# Designing a minibinder against catechol 2,3-dioxygenase

The target was catechol 2,3-dioxygenase from Flavobacterium, possibly a single domain of it.

Target sequence: MKTKFLISLLFTFIGATMLCAQTSTSFTLKLDHVALSVKDLERSVGFYKNVLNLSEITNLTKKEGIRWISLGEGKELHLVATFKEPVTINKAVHLAFKATHFEALIDLLKFLNITYSDWPGAKNTITVRADGIKQIYLQDPDGYWIEINSVEK

Starting binder, 66 residues: MTPEEILGKRVLKSLGHPSDTPILVLNNANNAGDYIAYVALDDKGTAAKYIVDKKTLKAKTRDVFQ

Every structure and binding effect described here is a computed prediction, not a measurement.

## Trial 1: L24D, V39T, A47G

In the starting binder, the first baseline, strand residue L24 lay against the target's L108 and F111. Binder V39 also met F111, and A47 grazed target L112. The three mutations were predicted to destabilize the complex greatly and were dropped. No reliable binding arrangement emerged. A charged aspartate beside hydrophobic side chains was a plausible cause, since it is costly to strip of water, but no mutation was tested alone.

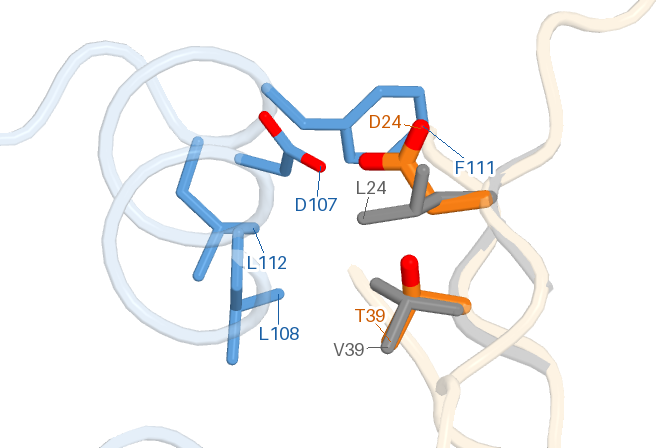
L24D and V39T laid onto the baseline pose near D107, L108, F111 and L112, with old side chains gray, new ones orange and target residues blue. These views use one predicted model apiece and draw its polar contacts as dashes; only those that persist from model to model count as bonds in the text.

## Trial 2: K49A, F65Y

The binder's K49, on the third strand, hydrogen-bonded to target N50. Its F65, on the fourth, rested against target G46, N50, V51 and L112. This variant came out far behind in the prediction and was discarded. The model could not place it with confidence. Alanine removed a hydrogen-bonding group and tyrosine added a hydroxyl at a largely nonpolar site, and either could have been responsible.

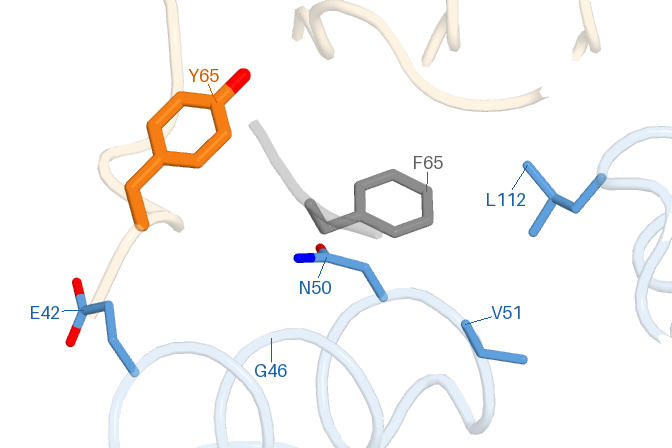
F65Y overlaid on the baseline pose, with target E42, G46, N50, V51 and L112.

## Trial 3: L26S, N27K, V39Y

Binder L26 brushed target L108, N27 had no lasting contact, and V39 lay against target F111. The modelled interaction was essentially unchanged, so the baseline stayed.

S26 and K27 held no contacts, while Y39 reached target L108 and F111 and hydrogen-bonded to the N50 backbone. Binder N28 met target H101 and binder K49 bonded to target N53, but binder D63 lost its hydrogen bond to N50. Gains and losses may have cancelled.

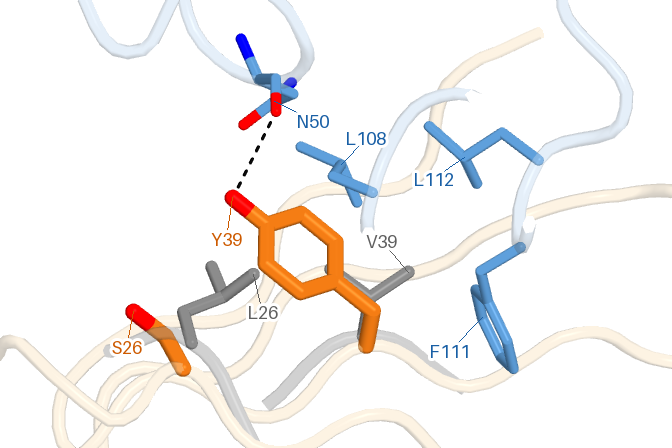
V39Y and L26S, shown with target N50, L108, F111 and L112.

## Trial 4: K49V, F65Q

These mutations replaced the binder lysine that bonded to target N50 and the ring that covered G46, N50, V51 and L112. The modelled interaction got much weaker, and the pair was dropped. The binder's position became uncertain. Valine cannot make lysine's side-chain hydrogen bond, and polar glutamine probably substituted poorly for an aromatic ring.

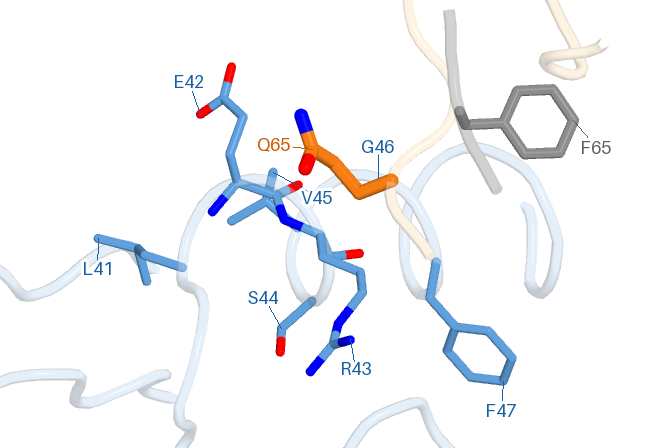
F65Q superimposed on the baseline pose beside target residues L41 through F47.

## Trial 5: L24A, N30D

Binder L24 touched target L108 and F111, whereas loop residue N30 had no steady partner. The variant came out far ahead in the prediction and became the baseline.

A24 kept only F111, and D30 stayed out of contact. However, binder Y38 now lay against L108 and F111 and hydrogen-bonded to the target's N50 backbone. Binder V39 and L41 lost their packing with F111, and D63 lost its salt bridge to target K49. The interface had apparently rearranged around Y38, which could anchor it through both ring and hydroxyl. This trial could not show which mutation prompted the shift.

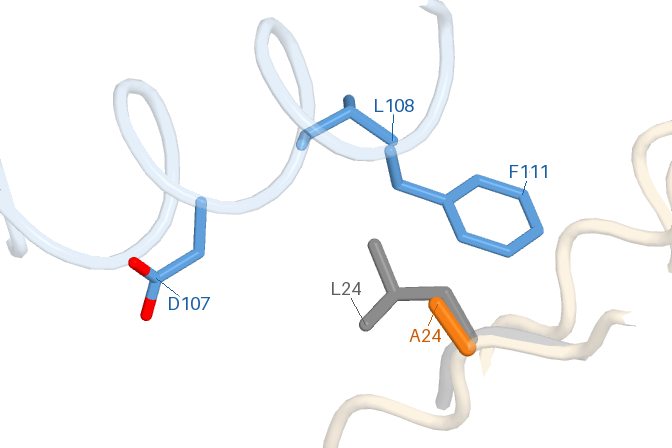
L24A beside target D107, L108 and F111.

## Trial 6: H17Y, A40I

The binder's H17 sat in a loop without stable target contact, and A40, on the second strand, only skimmed target F111. Together the mutations were predicted to stabilize the complex, and both were carried forward. I40 pressed against F111, Y17 made no lasting contact, and binder D63 regained its salt bridge with target K49. Either the added packing or an indirect effect of Y17 could have helped.

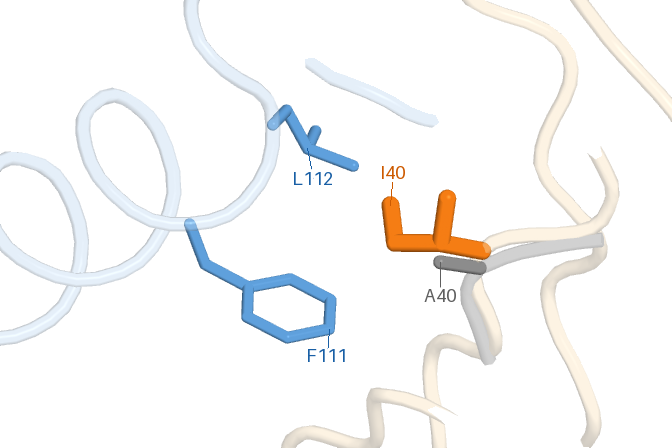
A40I with target F111 and L112.

## Trial 7: P22V, Y38F, F65A

Binder loop residue P22 touched target F111, Y38 linked the N50 backbone with L108 and F111, and F65 covered the patch around V51. The prediction put this variant far behind, and it was set aside. No dependable pose was found. Losing the F65 ring probably left that patch uncovered, although the proline and the tyrosine hydroxyl disappeared at the same time.

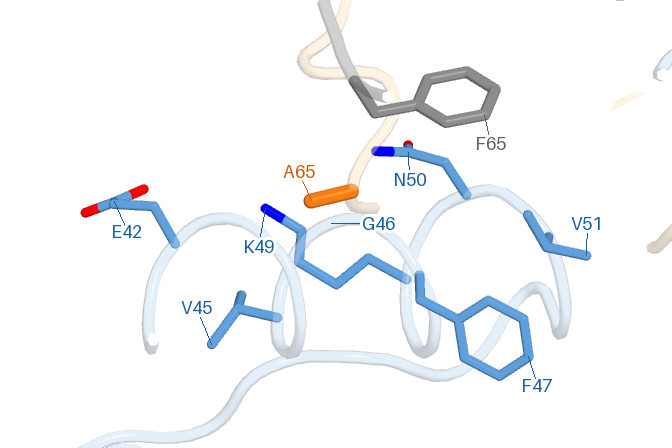
F65A placed on the baseline pose among target E42, V45, G46, F47, K49, N50 and V51.

## Trial 8: A24L, A32P, I40A

Binder A24 and I40 both touched target F111, while loop residue A32 had no regular contact. The modelled interaction got stronger, making this the new baseline.

The restored L24 reached both L108 and F111, A40 again only skimmed F111, and P32 stayed clear of the target. Leucine's reach may have helped, as may stiffening of the loop by proline. Neither A24 nor I40 was needed to keep the earlier predicted gains, which drew attention to their companions, D30 and Y17.

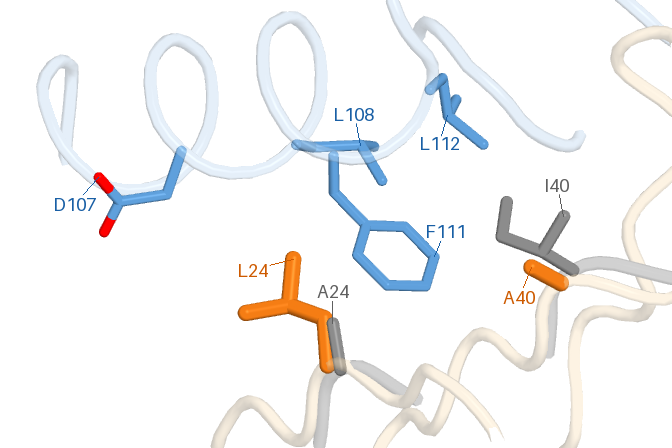
A24L and I40A near target D107, L108, F111 and L112.

## Trial 9: L24V, V39I

Binder L24 spanned target L108 and F111, and V39 by now had only marginal contact with F111. The pair was predicted to destabilize the complex and was not kept. V24 lost L108, I39 remained marginal, and binder F65 lost target G46. Valine's shorter reach may have contributed, but length was unlikely to be the whole explanation, because the still smaller alanine had been accommodated in trial 5.

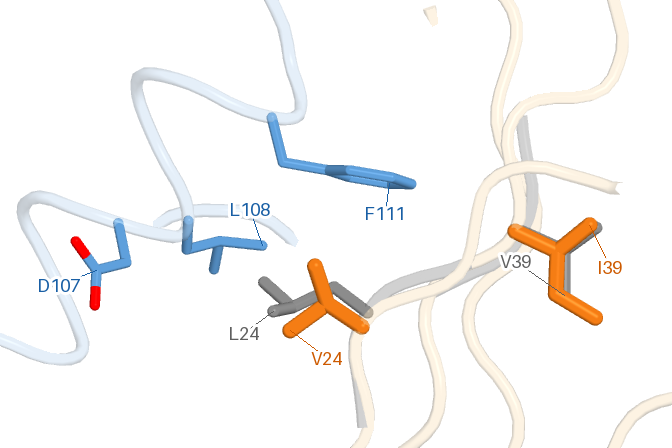
L24V and V39I alongside target D107, L108 and F111.

## Trial 10: T2S, Q66N

Near the binder's ends, T2 had no steady contact and Q66 grazed target R43. The variant came out level with the baseline in the prediction and was not adopted. S2 and N66 behaved like their predecessors, as might be expected of conservative changes at the periphery.

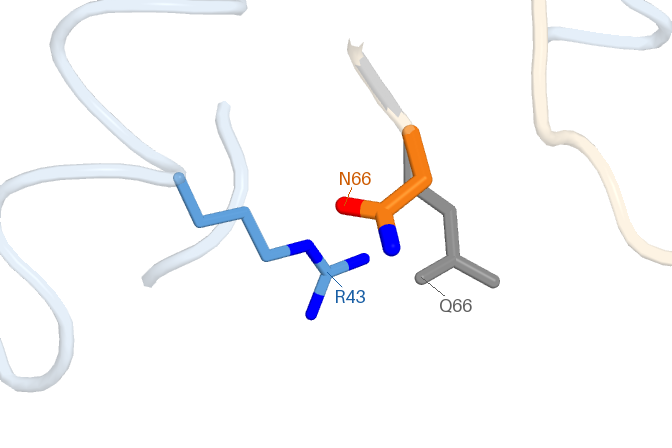
Q66N next to target R43.

## Trial 11: I23L, Y38Q, F65L

Binder I23 lightly touched target F111. Y38 contacted target N50, L108 and F111, and F65 contacted G46, N50, V51 and L112. The modelled interaction became far weaker, and the baseline stood. The variant could not be positioned reliably. Both aromatic rings had gone at once, and glutamine and leucine probably could not replace their broad, flat surfaces.

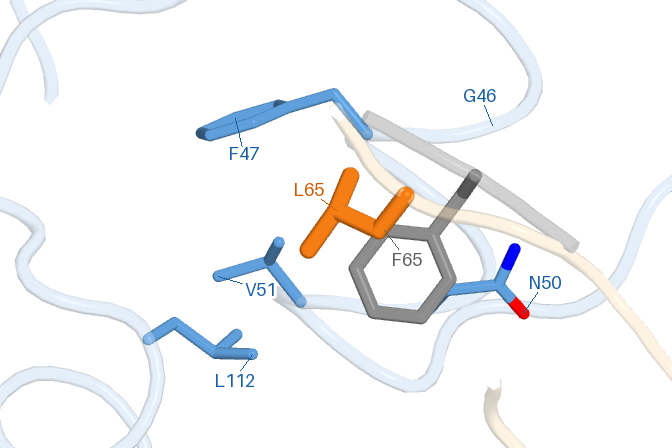
F65L with target G46, F47, N50, V51 and L112.

## Trial 12: L24M, Q66R

Binder L24 sat against target L108 and F111, and Q66 at the fringe of R43. The predicted stability of the complex hardly moved, so neither mutation was kept. M24 preserved leucine's contacts and added target D107, while R66 still only grazed R43. Methionine seemed an adequate hydrophobic replacement, with no evident benefit from its extra reach.

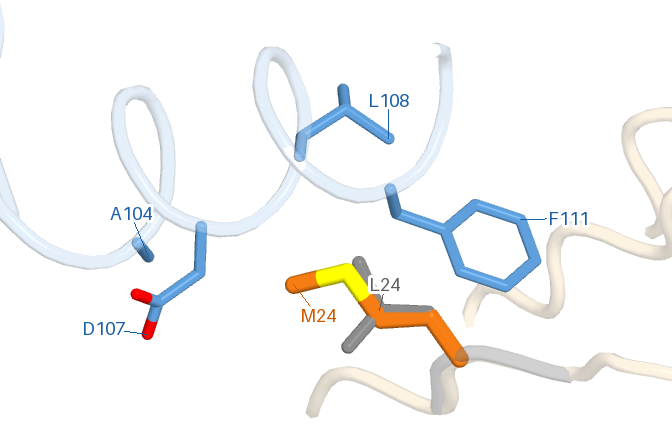
L24M near target A104, D107, L108 and F111.

## Trial 13: P22V, L24M

Binder P22 and L24 shared target F111, and L24 also touched L108. This combination came out behind in the prediction and was dropped. V22 still met F111 and M24 repeated its contacts from trial 12, so contacts alone did not explain the decline. Since M24 had been tolerated there, P22V was the likelier cause. Proline restricts the backbone and may have held the loop in a useful shape.

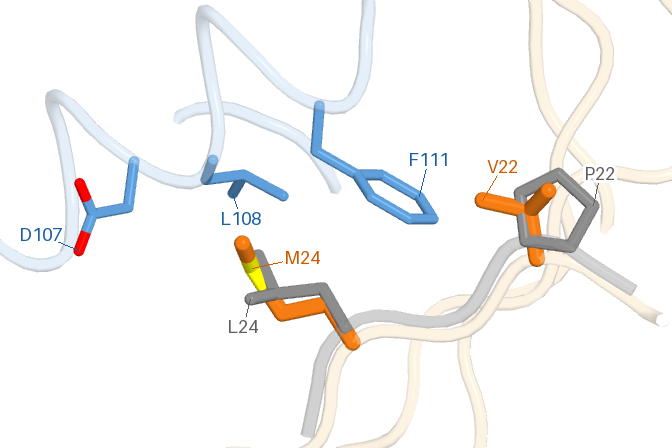
L24M and P22V with target D107, L108 and F111.

## Trial 14: Y38W, A47L

Binder Y38 bonded to the target's N50 backbone and lay against L108 and F111, while A47 scarcely reached L112. The mutations weakened the modelled interaction and were not retained.

W38 kept tyrosine's contacts, L47 met L112, and binder L26 gained target A104. However, binder F65 lost target G46, V51 and L112. One or both larger side chains may have crowded it out of position.

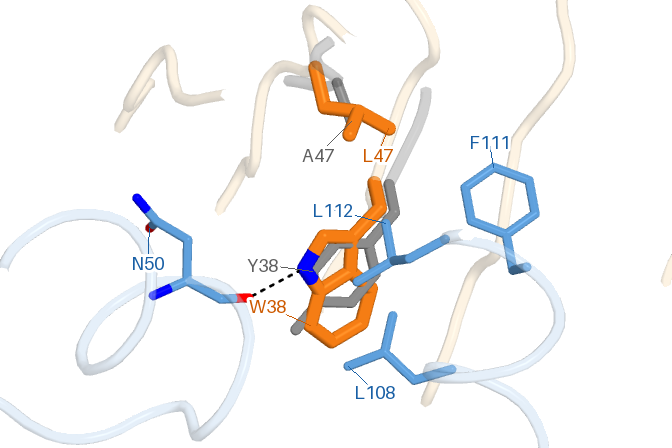
Y38W and A47L among target N50, L108, F111 and L112.

## Trial 15: Y38F, Q66Y

The hydroxyl of binder Y38 bonded to the target's N50 backbone, and its ring met L108 and F111. Binder Q66 brushed target R43. The prediction showed no clear difference, and the baseline remained.

F38 kept the packing but lost the hydrogen bond. Y66 settled against R43 and hydrogen-bonded to target D40. Either the hydroxyl at position 38 was dispensable or Y66 compensated for it.

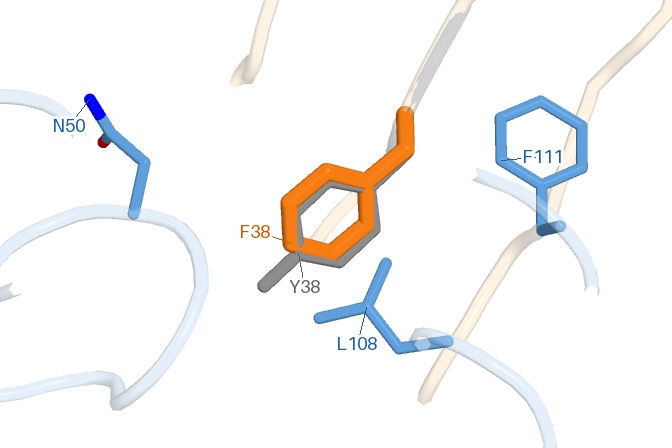
Y38F beside target N50, L108 and F111.

## Trial 16: V39F, K49L, F65Y

Binder V39 grazed target F111. Binder K49 lay against target N50 and hydrogen-bonded to N53 and to the backbone of the target's own K49, while F65 covered G46, N50, V51 and L112. The three mutations were predicted to destabilize the complex severely and were discarded. No trustworthy arrangement was found. As in trials 2 and 4, binder positions 49 and 65 changed together, so their effects could not be separated.

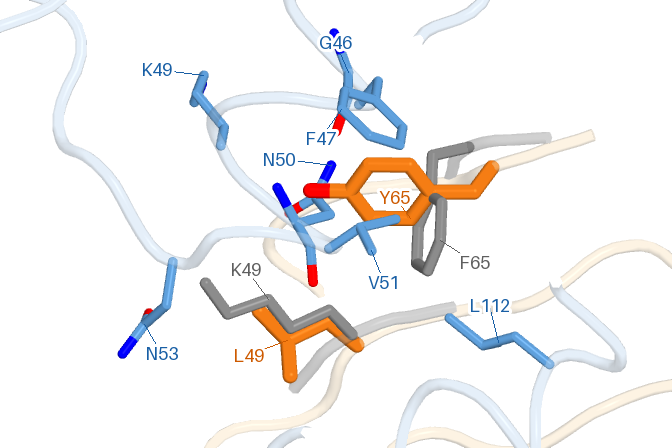
F65Y and K49L laid onto the baseline pose, with target G46, F47, K49, N50, V51, N53 and L112.

## The final design and what the predictions favor

The best design came from trial 8. It had a confidently modelled interface and finished far ahead of the start in the prediction.

Final binder: MTPEEILGKRVLKSLGYPSDTPILVLNNADNPGDYIAYVALDDKGTAAKYIVDKKTLKAKTRDVFQ

It differed from the start only by H17Y, N30D and A32P. None of these loop residues held a steady target contact, so they presumably acted through the binder's shape or orientation.

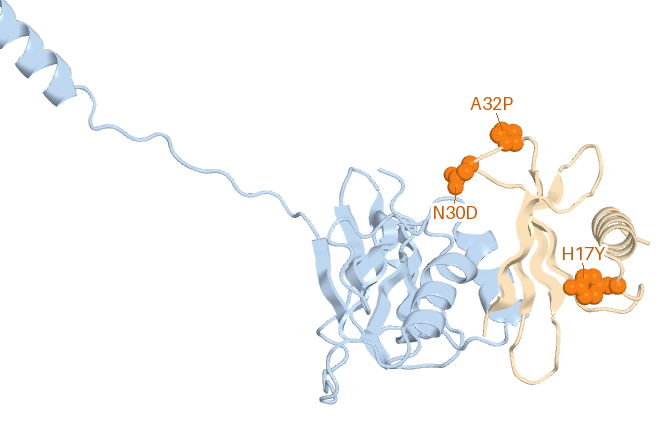
The final complex, with the target pale blue, the binder pale orange and side chains that differ from the start as orange spheres.

At the target's helical patch around L108 and F111, the predictions favored proline at binder position 22, leucine or methionine at 24, and an aromatic ring at 38. Tyrosine there also bonded to the N50 backbone, although phenylalanine was tolerated alongside Y66. Against target G46, N50, V51 and L112, they favored phenylalanine at binder position 65. The polar edge suited lysine at binder position 49, bonded to target N53 and the K49 backbone, and aspartate at 63, paired with target K49 and N50. Position 66 accepted varied side chains.

The predictions argued most strongly against replacing binder F65 or K49. Every such variant fell far behind, though each carried other mutations too. With the same caveat, they disfavored aspartate at 24, valine at 22 or 24, glutamine at 38, and added bulk at 38 and 47 together.